The target is CylK, a protein from Lactobacillales, and the binder is a 70-residue miniprotein. The complexes here are computer models, and so are the verdicts on binding: nothing has been measured at the bench.

The target sequence is: MQHLSYKTSGNLVILYQNAHQDLDNQLTDARLARYKAATREVTREKLLQGSHFVYRALRKLGFADDICKQAFSVASTYLISLPQGHISYSNSGDYHVLTYSPTGSCGVDLEEYRDRSQAVYDKFLGSWNVQDKKLAFYQKWLEKEIAFKCPTADKIRYESFENYLLGYFFEDESEISHLKL

The starting binder is: MKKKKVVIEIPFPSKEDAEKFLYLLKHFLGDKDVEVIFVVKPVPDPDFDSSSRLDLVERIINAIDKFKKR

Predicted complex (target, then binder):
């Protein structure tokens, strides 16, 4: 029986930007049904690109092929529980991101960084006197999104690139490595 | 005083998406002048994605803001 090898490095943040190349159809039954029902090509592309990305990322981490092929538990972005380690996935625009921790829970969210209505800022921030309401709002939104996936999350790290804001949490405070696929 | 009720009917591609949406809204819809009732319909919308969730929350907050007594 072949023993699966896992990378012994600490925590990972893996980023992927959509490629133009044709992708194999590695969709779970639920995501395939959504793919066939979708009326917009951007929806179909996101399903293929996300499934391709997660498959490749899990293969690179040494997981069995059947786990990699079935990683999406439902039609949306939720992943299965792994036999070892913890993962979280998010996508926005052309980007897909996955966090992996061998030892503790993790969560990730990626959002397109756009102006929002004053009512949204008022509701989320209340009477906060902050210079950058947009940034404060998005940080709070990402915190809430991550807390749904990882209820113990309390120290979110934030990174910006292009017109996106990325937030992630690792329960284990080991080193964090960044990879591009 | 009688709370105003807003019934919001939202189709989602899965029950899990609807649960996350309700979770997020619960943290922000404690307005004492408005009670929001969500009816989760099992009507799939395959084109709804997680990146649209914030846009939907913004629309709901804007609608509730207009509903408030001034």
């Amino acid at each position: 029986m072949q023993h699966l090898s896992y990378k012994t490095s600490g925590n990972l943040v893996i980023l992927y930007q959509n490629a133009h190349q044709d992708l194999d159809n590695q969709l779970t039954d639920a995501r395939l049904a959504r793919y066939k029902a979708a009326t917009r090509e951007v929806t179909r592309e996101k399903l293929l690109q996300g499934s391709h990305f997660v498959y490749r990322a899990l293969r690179k981490l040494g997981f069995a092929d059947d786990i990699c092929k079935q990683a999406f538990s439902v039609a949306s972005t939720y992943l299965i529980s792994l036999p070892q380690g913890h993962i979280s996935y998010s996508n926005s625009g052309d980007y897909h991101v996955l966090t992996y921790s061998p030892t503790g829970s993790c969560g990730v969210d990626l959002e397109e960084y756009r102006d929002r209505s004053q009512a949204v800022y008022d509701k989320f921030l209340g009477s906060w006197n902050v210079q950058d309401k947009k940034l404060a709002f998005y940080q709070k939104w990402l915190e809430k999104e991550i807390a749904f996936k990882c209820p113990t999350a309390d120290k979110i790290r934030y990174e910006s690139f292009e017109n996106y804001l990325l937030g992630y949490f690792f329960e284990d405070e080991s080193e964090i490595s960044h990879l591009k696929l | 005083m009688k709370k105003k009720k807003v019934v919001i009917e939202i189709p989602f591609p899965s029950k899990e998406d609807a649960e996350k949406f309700l979770y997020l809204l619960k943290h922000f819809l404690g307005d004492k002048d408005v009670e929001v009732i969500f009816v989760v319909k099992p009507v799939p919308d395959p084109d709804f994605d997680s990146s649209s969730r914030l846009d939907l929350v913004e629309r709901i907050i804007n609608a509730i803001d207009k509903f408030k007594k001034r």

The starting design lays two helices and a connecting loop over a patch of the target that mixes aromatic residues with many charged ones. On helix 1, the binder's K20 forms a salt bridge with the target's E145 and packs on F148, while L24 packs on W141, K144 and E145, and F28 on F124 and K144. In the loop, D47 hydrogen-bonds to T39, R40 and T43. On helix 2, L54 sits against R116, F137, Y138 and W141. Beside it, D55 pairs with R114 and R116, E58 pairs with R116 and hydrogen-bonds to S117, and I61 packs on A119, V120, K123 and F124.

## Positions 16, 24 and 58

The first design carries three mutations: E to L at position 16, L to A at position 24 and E to F at position 58. The outcome of the trio is a predicted loss of binding to the target, so the starting design remains the running best. On helix 1, L16 gives up E16's contact with the target's Y78, and the small A24 only grazes K144 where L24 covered W141, K144 and E145. On helix 2, F58 still packs on R116 and V120 and adds F137, but E58's salt bridge to R116 and hydrogen bonds to S117 are gone. A likely reason is that lost charge pairing and lost contact area outweigh one new aromatic contact, though the three effects cannot be separated.

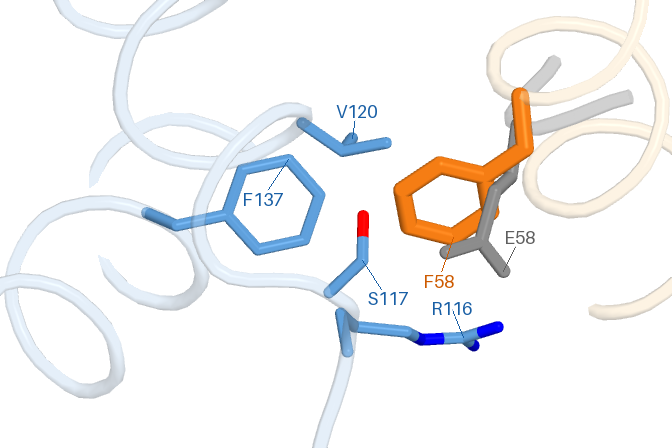
E to F at position 58, shown with target residues R116, S117, V120 and F137; the old side chain is gray, the new one orange and the target's residues blue. Dashes in these pictures mark polar contacts in a single prediction; a bond that most other predictions lack is treated as absent in the text.

## Positions 27, 47 and 57

The next design combines H to Q at position 27, D to S at position 47 and V to F at position 57. Honestly, this mutant looks like a wash in the predictions, and the running best stays as it was. Q27, on helix 1, touches K144 as lightly as H27 did. In the loop, S47 loses D47's hydrogen bonds to T39, R40 and T43 and keeps only light contact with T43 and K46. On helix 2, F57 holds V57's place on W141 and reaches F124 as well. The added aromatic contact may offset the polar loss, but the mutations were not tested apart.

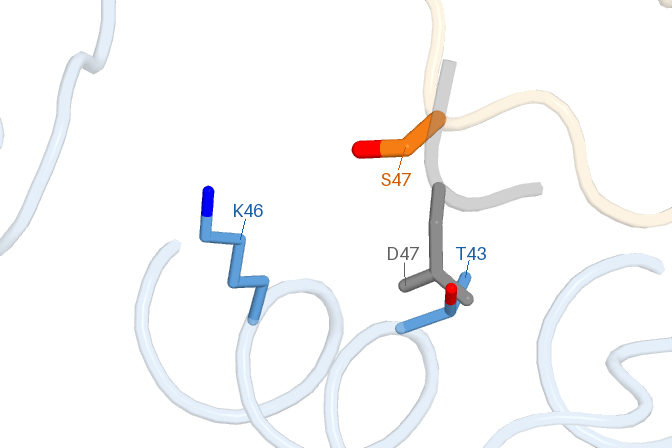
D to S at position 47, with target residues T43 and K46.

## Positions 24, 28 and 61

Now L becomes T at position 24, F becomes G at position 28 and I becomes V at position 61. Set against the running best, the computed verdict on this variant is: far better. All three mutations are carried forward. T24 keeps L24's packing on W141, K144 and E145 and adds a hydrogen bond to E145. G28 gives up most of F28's contact with F124 and K144, and V61 keeps A119, V120 and K123 but releases F124. Elsewhere on helix 1, E19 now packs on F148, F21 on W141 and Y23 on A147. Trimming bulk may let the helix sit closer, but which mutation matters most is unresolved.

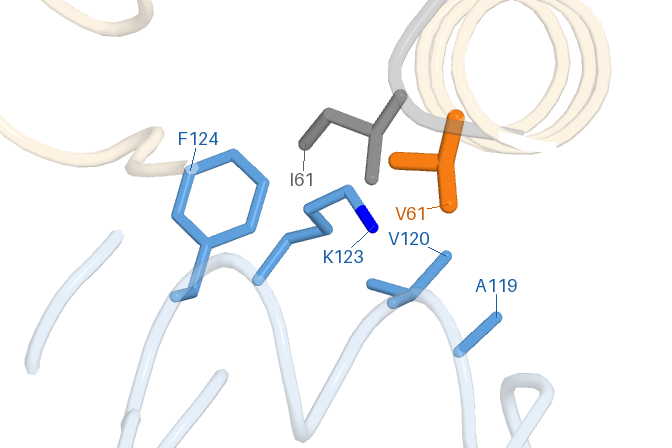
I to V at position 61, with target residues A119, V120, K123 and F124.

## Positions 21 and 55

This design changes F to Y at position 21 and D to T at position 55. With both in place, predicted binding falls sharply, and the running best is retained. On helix 1, F21 packs on W141; Y21 instead hydrogen-bonds to E145. On helix 2, D55 forms salt bridges with R114 and R116, which T55 merely brushes. The whole binder also settles differently on the target, and E19 loses F148. Uncharged threonine cannot pair with two arginines, a plausible part of the loss, although F21Y may share in it.

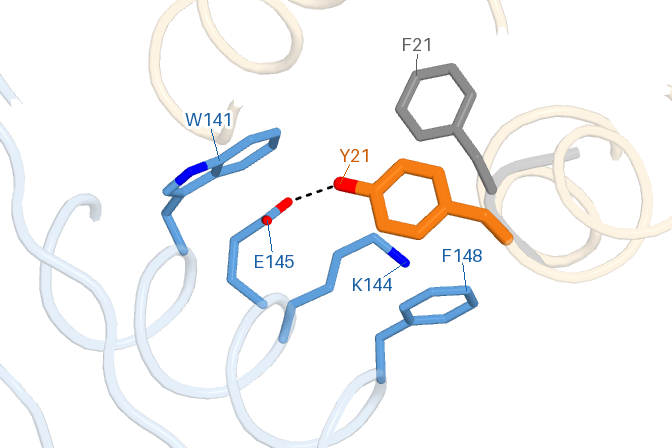
F to Y at position 21, with target residues W141, K144, E145 and F148.

## Positions 24 and 65

Here T becomes N at position 24 and D becomes E at position 65. Next to the running best, the variant is predicted to bind the target worse, and neither mutation is kept. Yet the local contacts barely change: N24 packs on W141, K144 and E145 and hydrogen-bonds to E145 just as T24 did, and E65 keeps D65's salt bridge with K123 at the far end of helix 2. Farther off, K20 loses Y78, Y23 loses A147 and P46 loses its backbone hydrogen bond to R40. The contacts at the mutated positions do not explain the result.

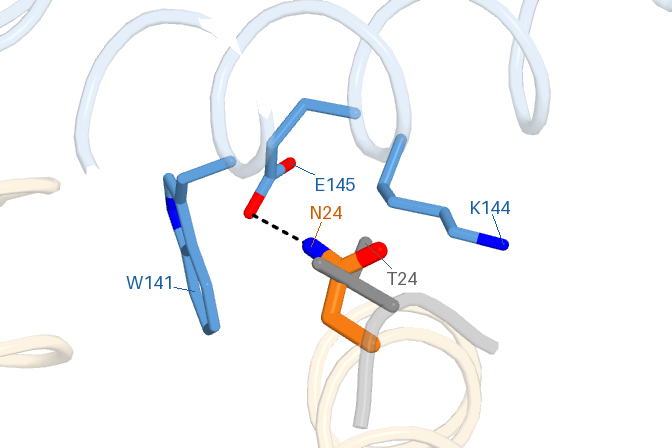
T to N at position 24, with target residues W141, K144 and E145.

## Positions 16 and 19

Two mutations near the start of helix 1 come next: E to Q at position 16 and E to L at position 19. The outcome of the pair is a large predicted loss of binding to the target, so the running best stands. Q16 packs on Y78, which E16 only grazed, but L19 loses E19's contact with F148. Around them, F21 lets go of W141 and Y23 of A147. More contact at position 16 evidently does not make up for the losses, whose source within the pair remains open.

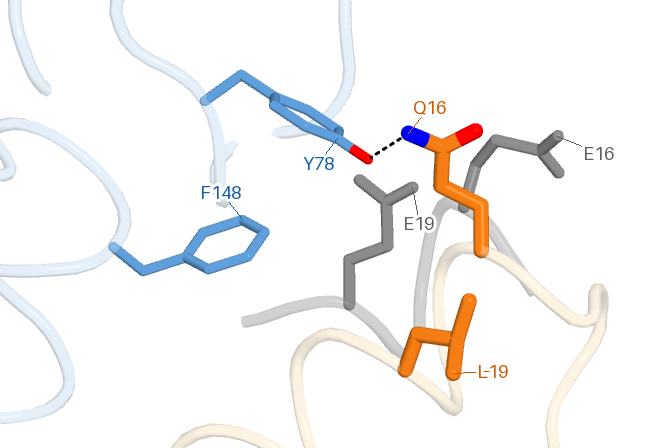
E to Q at position 16 and E to L at position 19, with target residues Y78 and F148.

## Positions 19 and 29

This time E becomes I at position 19 and L becomes V at position 29. Honestly, the double mutant looks like a big step backward in the model, and it is set aside. I19 still packs on F148, as E19 did. In the loop after helix 1, L29 packs on K123 and F124, whereas V29 keeps only a backbone hydrogen bond to K123. The binder shifts, and F21 loses W141. Valine's shorter side chain may cover this spot less well, but E19I could contribute too.

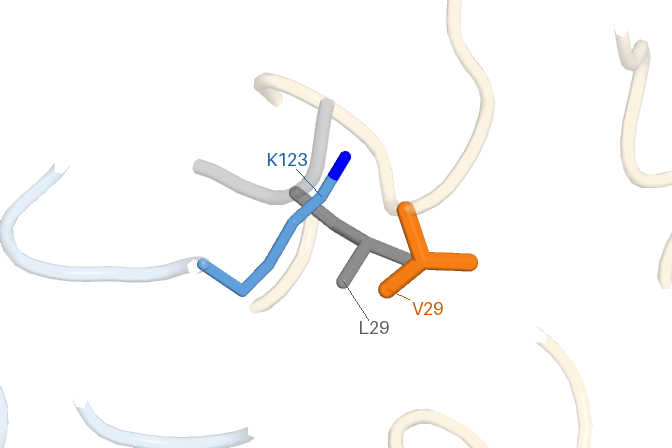
L to V at position 29, with target residue K123.

## Positions 27 and 58

H to Q returns at position 27, now joined by E to T at position 58. Against the running best, the model's verdict on the pair is: far worse. The running best is unchanged. Q27 packs on K144 just as H27 does. On helix 2, E58 packs on R116, S117 and V120 and hydrogen-bonds to S117; T58 retains only V120. Glutamate's longer, charged side chain seems better suited to this polar corner, an inference supported by the unchanged contact at position 27.

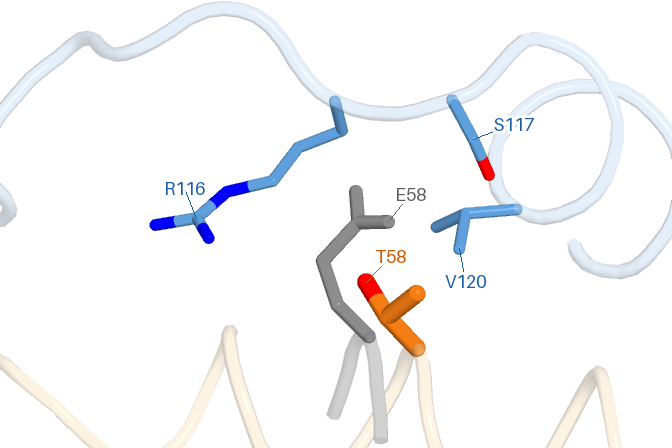
E to T at position 58, with target residues R116, S117 and V120.

## Positions 29 and 46

Both mutations here lie in loops: L to W at position 29 and P to E at position 46. With them in place, predicted binding drops by a large margin, and the running best stays. W29 still packs on K123 but loses F124, despite its larger ring system. P46 makes a backbone hydrogen bond to R40, while E46 only skims that residue. The binder moves as a whole, and K20 loses its salt bridge with E145. Opposite charges should attract, yet E46 forms no salt bridge with R40, so charge alone appears not to be enough here.

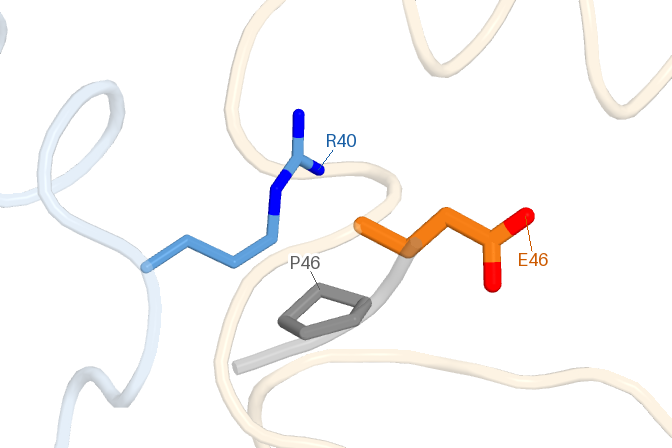
P to E at position 46, with target residue R40.

## Positions 24 and 30

This design replaces T with V at position 24 and G with Q at position 30. Next to the running best, the variant is predicted to bind the target better, and both mutations are carried forward. V24 gives up T24's hydrogen bond to E145 but still packs on W141, K144 and E145. Q30, in the loop, keeps the backbone-to-backbone hydrogen bond with K123 that G30 made. Elsewhere, L54 gains R116 and V57 gains V120. Valine's nonpolar side chain may suit the face of W141 better than threonine's, though G30Q came along with it.

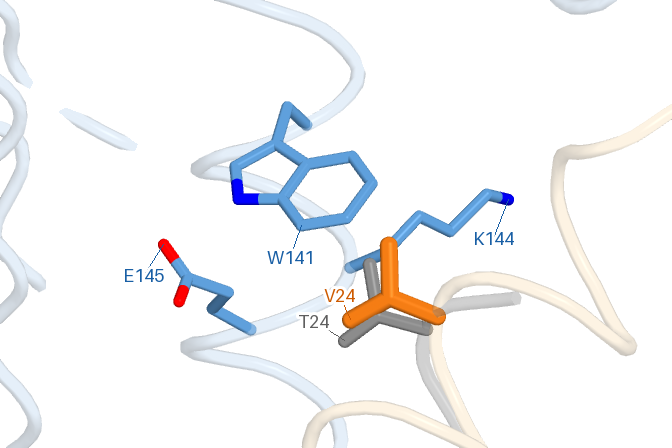
T to V at position 24, with target residues W141, K144 and E145.

## Positions 19, 23 and 55

Three mutations arrive together: E to K at position 19, Y to F at position 23 and D to E at position 55. The outcome of the trio is a large predicted loss of binding to the target, and none is kept. K19 loses E19's packing on F148, and F23 loses all of Y23's contacts with K144, A147 and F148. E55 still pairs with R114 but no longer with R116. The binder also shifts, which may account for much of this. Keeping the negative charge at position 55 does not preserve both salt bridges.

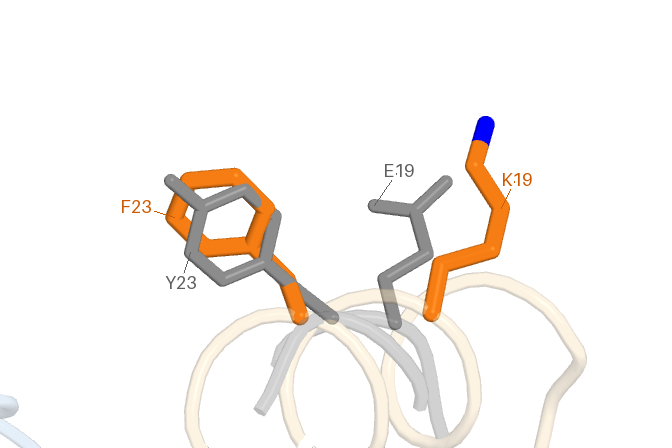
Y to F at position 23 and E to K at position 19, with no target residue close enough to be drawn.

## Positions 19 and 55

The same two helix positions change again, with E to M at position 19 and D to L at position 55. Honestly, this mutant looks like a large step backward by prediction, and the running best holds. M19 makes no steady contact where E19 packs on F148. L55 just touches R116, and the salt bridges to R114 and R116 disappear. The pose moves, and K20 loses its salt bridge with D109. A nonpolar leucine cannot pair with the arginines, which probably contributes.

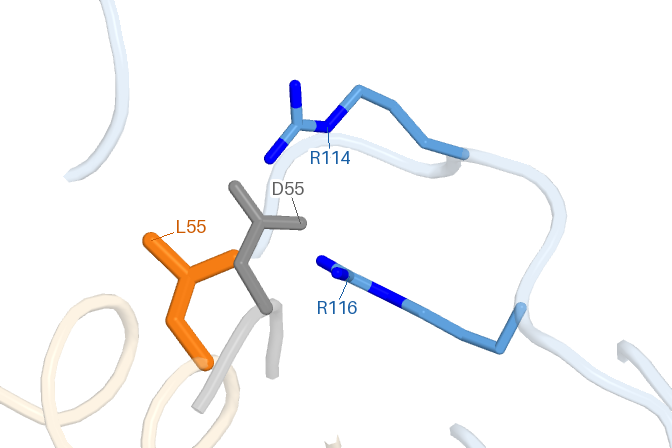
D to L at position 55, with target residues R114 and R116.

## Positions 16, 24 and 54

This design takes E to L at position 16, V to T at position 24 and L to M at position 54. Measured against the running best, the computed verdict is: far worse. All three are dropped. L16 gains packing on Y78, and M54 keeps every contact of L54, with R116, F137, Y138 and W141. T24, however, keeps K144 and E145 but loses W141. The weaker nonpolar contact at position 24 is one candidate cause, not an isolated one.

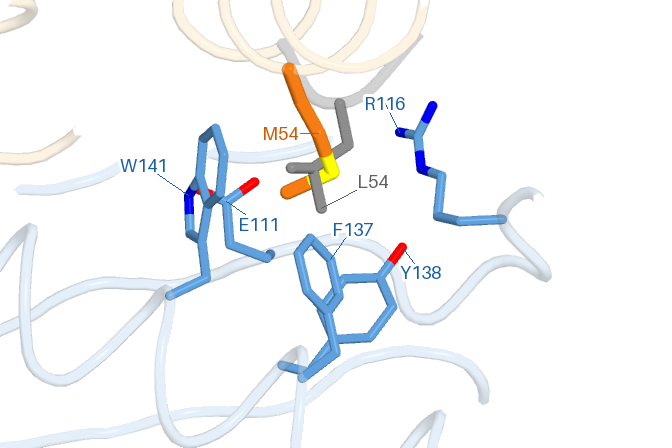
L to M at position 54, with target residues E111, R116, F137, Y138 and W141.

## Positions 23 and 61

Y becomes F at position 23, and V returns to I at position 61. With both in place, predicted binding falls, and the running best is kept. F23 still packs on A147 and F148 but loses K144. I61 holds A119, V120 and K123 and regains F124. Meanwhile L25 loses F124 and V57 loses V120. The larger isoleucine may crowd its neighbors, though the pair leaves that uncertain.

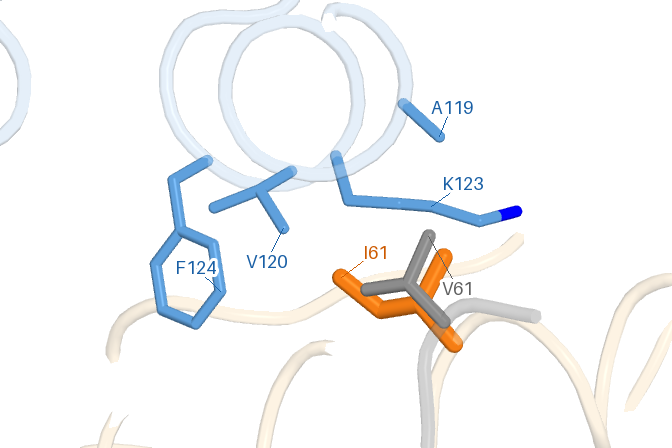
V to I at position 61, with target residues A119, V120, K123 and F124.

## Positions 24 and 48

The last design pairs V to T at position 24 with F to S at position 48. Next to the running best, the variant is predicted to bind the target much worse, and it is not adopted. T24 abandons W141, K144 and E145 for F148. In the loop, S48 hydrogen-bonds to R34, where F48 had no steady contact. The binder shifts, and K20 loses its salt bridge with D109. One new polar contact seems not to compensate for so much rearrangement.

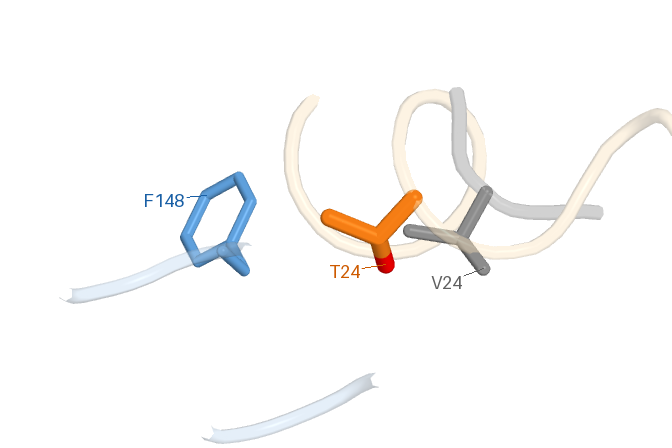
V to T at position 24, with target residue F148.

## The best design and its lessons

The overall best is the design that introduced V24 and Q30. It differs from the start by L to V at position 24, F to G at position 28, G to Q at position 30 and I to V at position 61, and is predicted to bind far better than the start.

The final sequence is: MKKKKVVIEIPFPSKEDAEKFLYVLKHGLQDKDVEVIFVVKPVPDPDFDSSSRLDLVERIVNAIDKFKKR

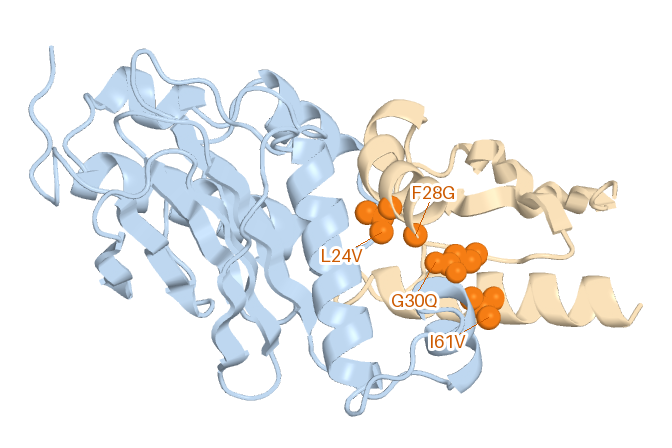
The whole final complex, with the target in pale blue, the binder in pale orange and the side chains that differ from the start as orange spheres.

The predictions favor a binder that matches both the charged and the aromatic parts of this target. On helix 1, position 24 does best with a compact nonpolar valine against W141, K144 and E145; alanine, asparagine and threonine all appear in weaker designs, always with companions. K20 supplies positive charge to D109 and E145. Glutamate at 19 and tyrosine at 23 are worth keeping, since every design that replaces either does worse, though never as a single change.

On helix 2, aspartate at 55 is favored for R114 and R116: threonine, glutamate and leucine all accompany large losses. Glutamate at 58 suits R116 and S117 better than phenylalanine or threonine seems to. L54 covers F137, Y138 and W141, and valine at 61 fits beside A119, V120 and K123.

In the loops, leucine at 29 and proline at 46 look safest, and D45 provides hydrogen bonds to T39, R40 and T43. What to avoid is stripping negative charge from the side facing the arginines, or judging a mutation by one new contact: several designs gain a contact yet are predicted to bind worse.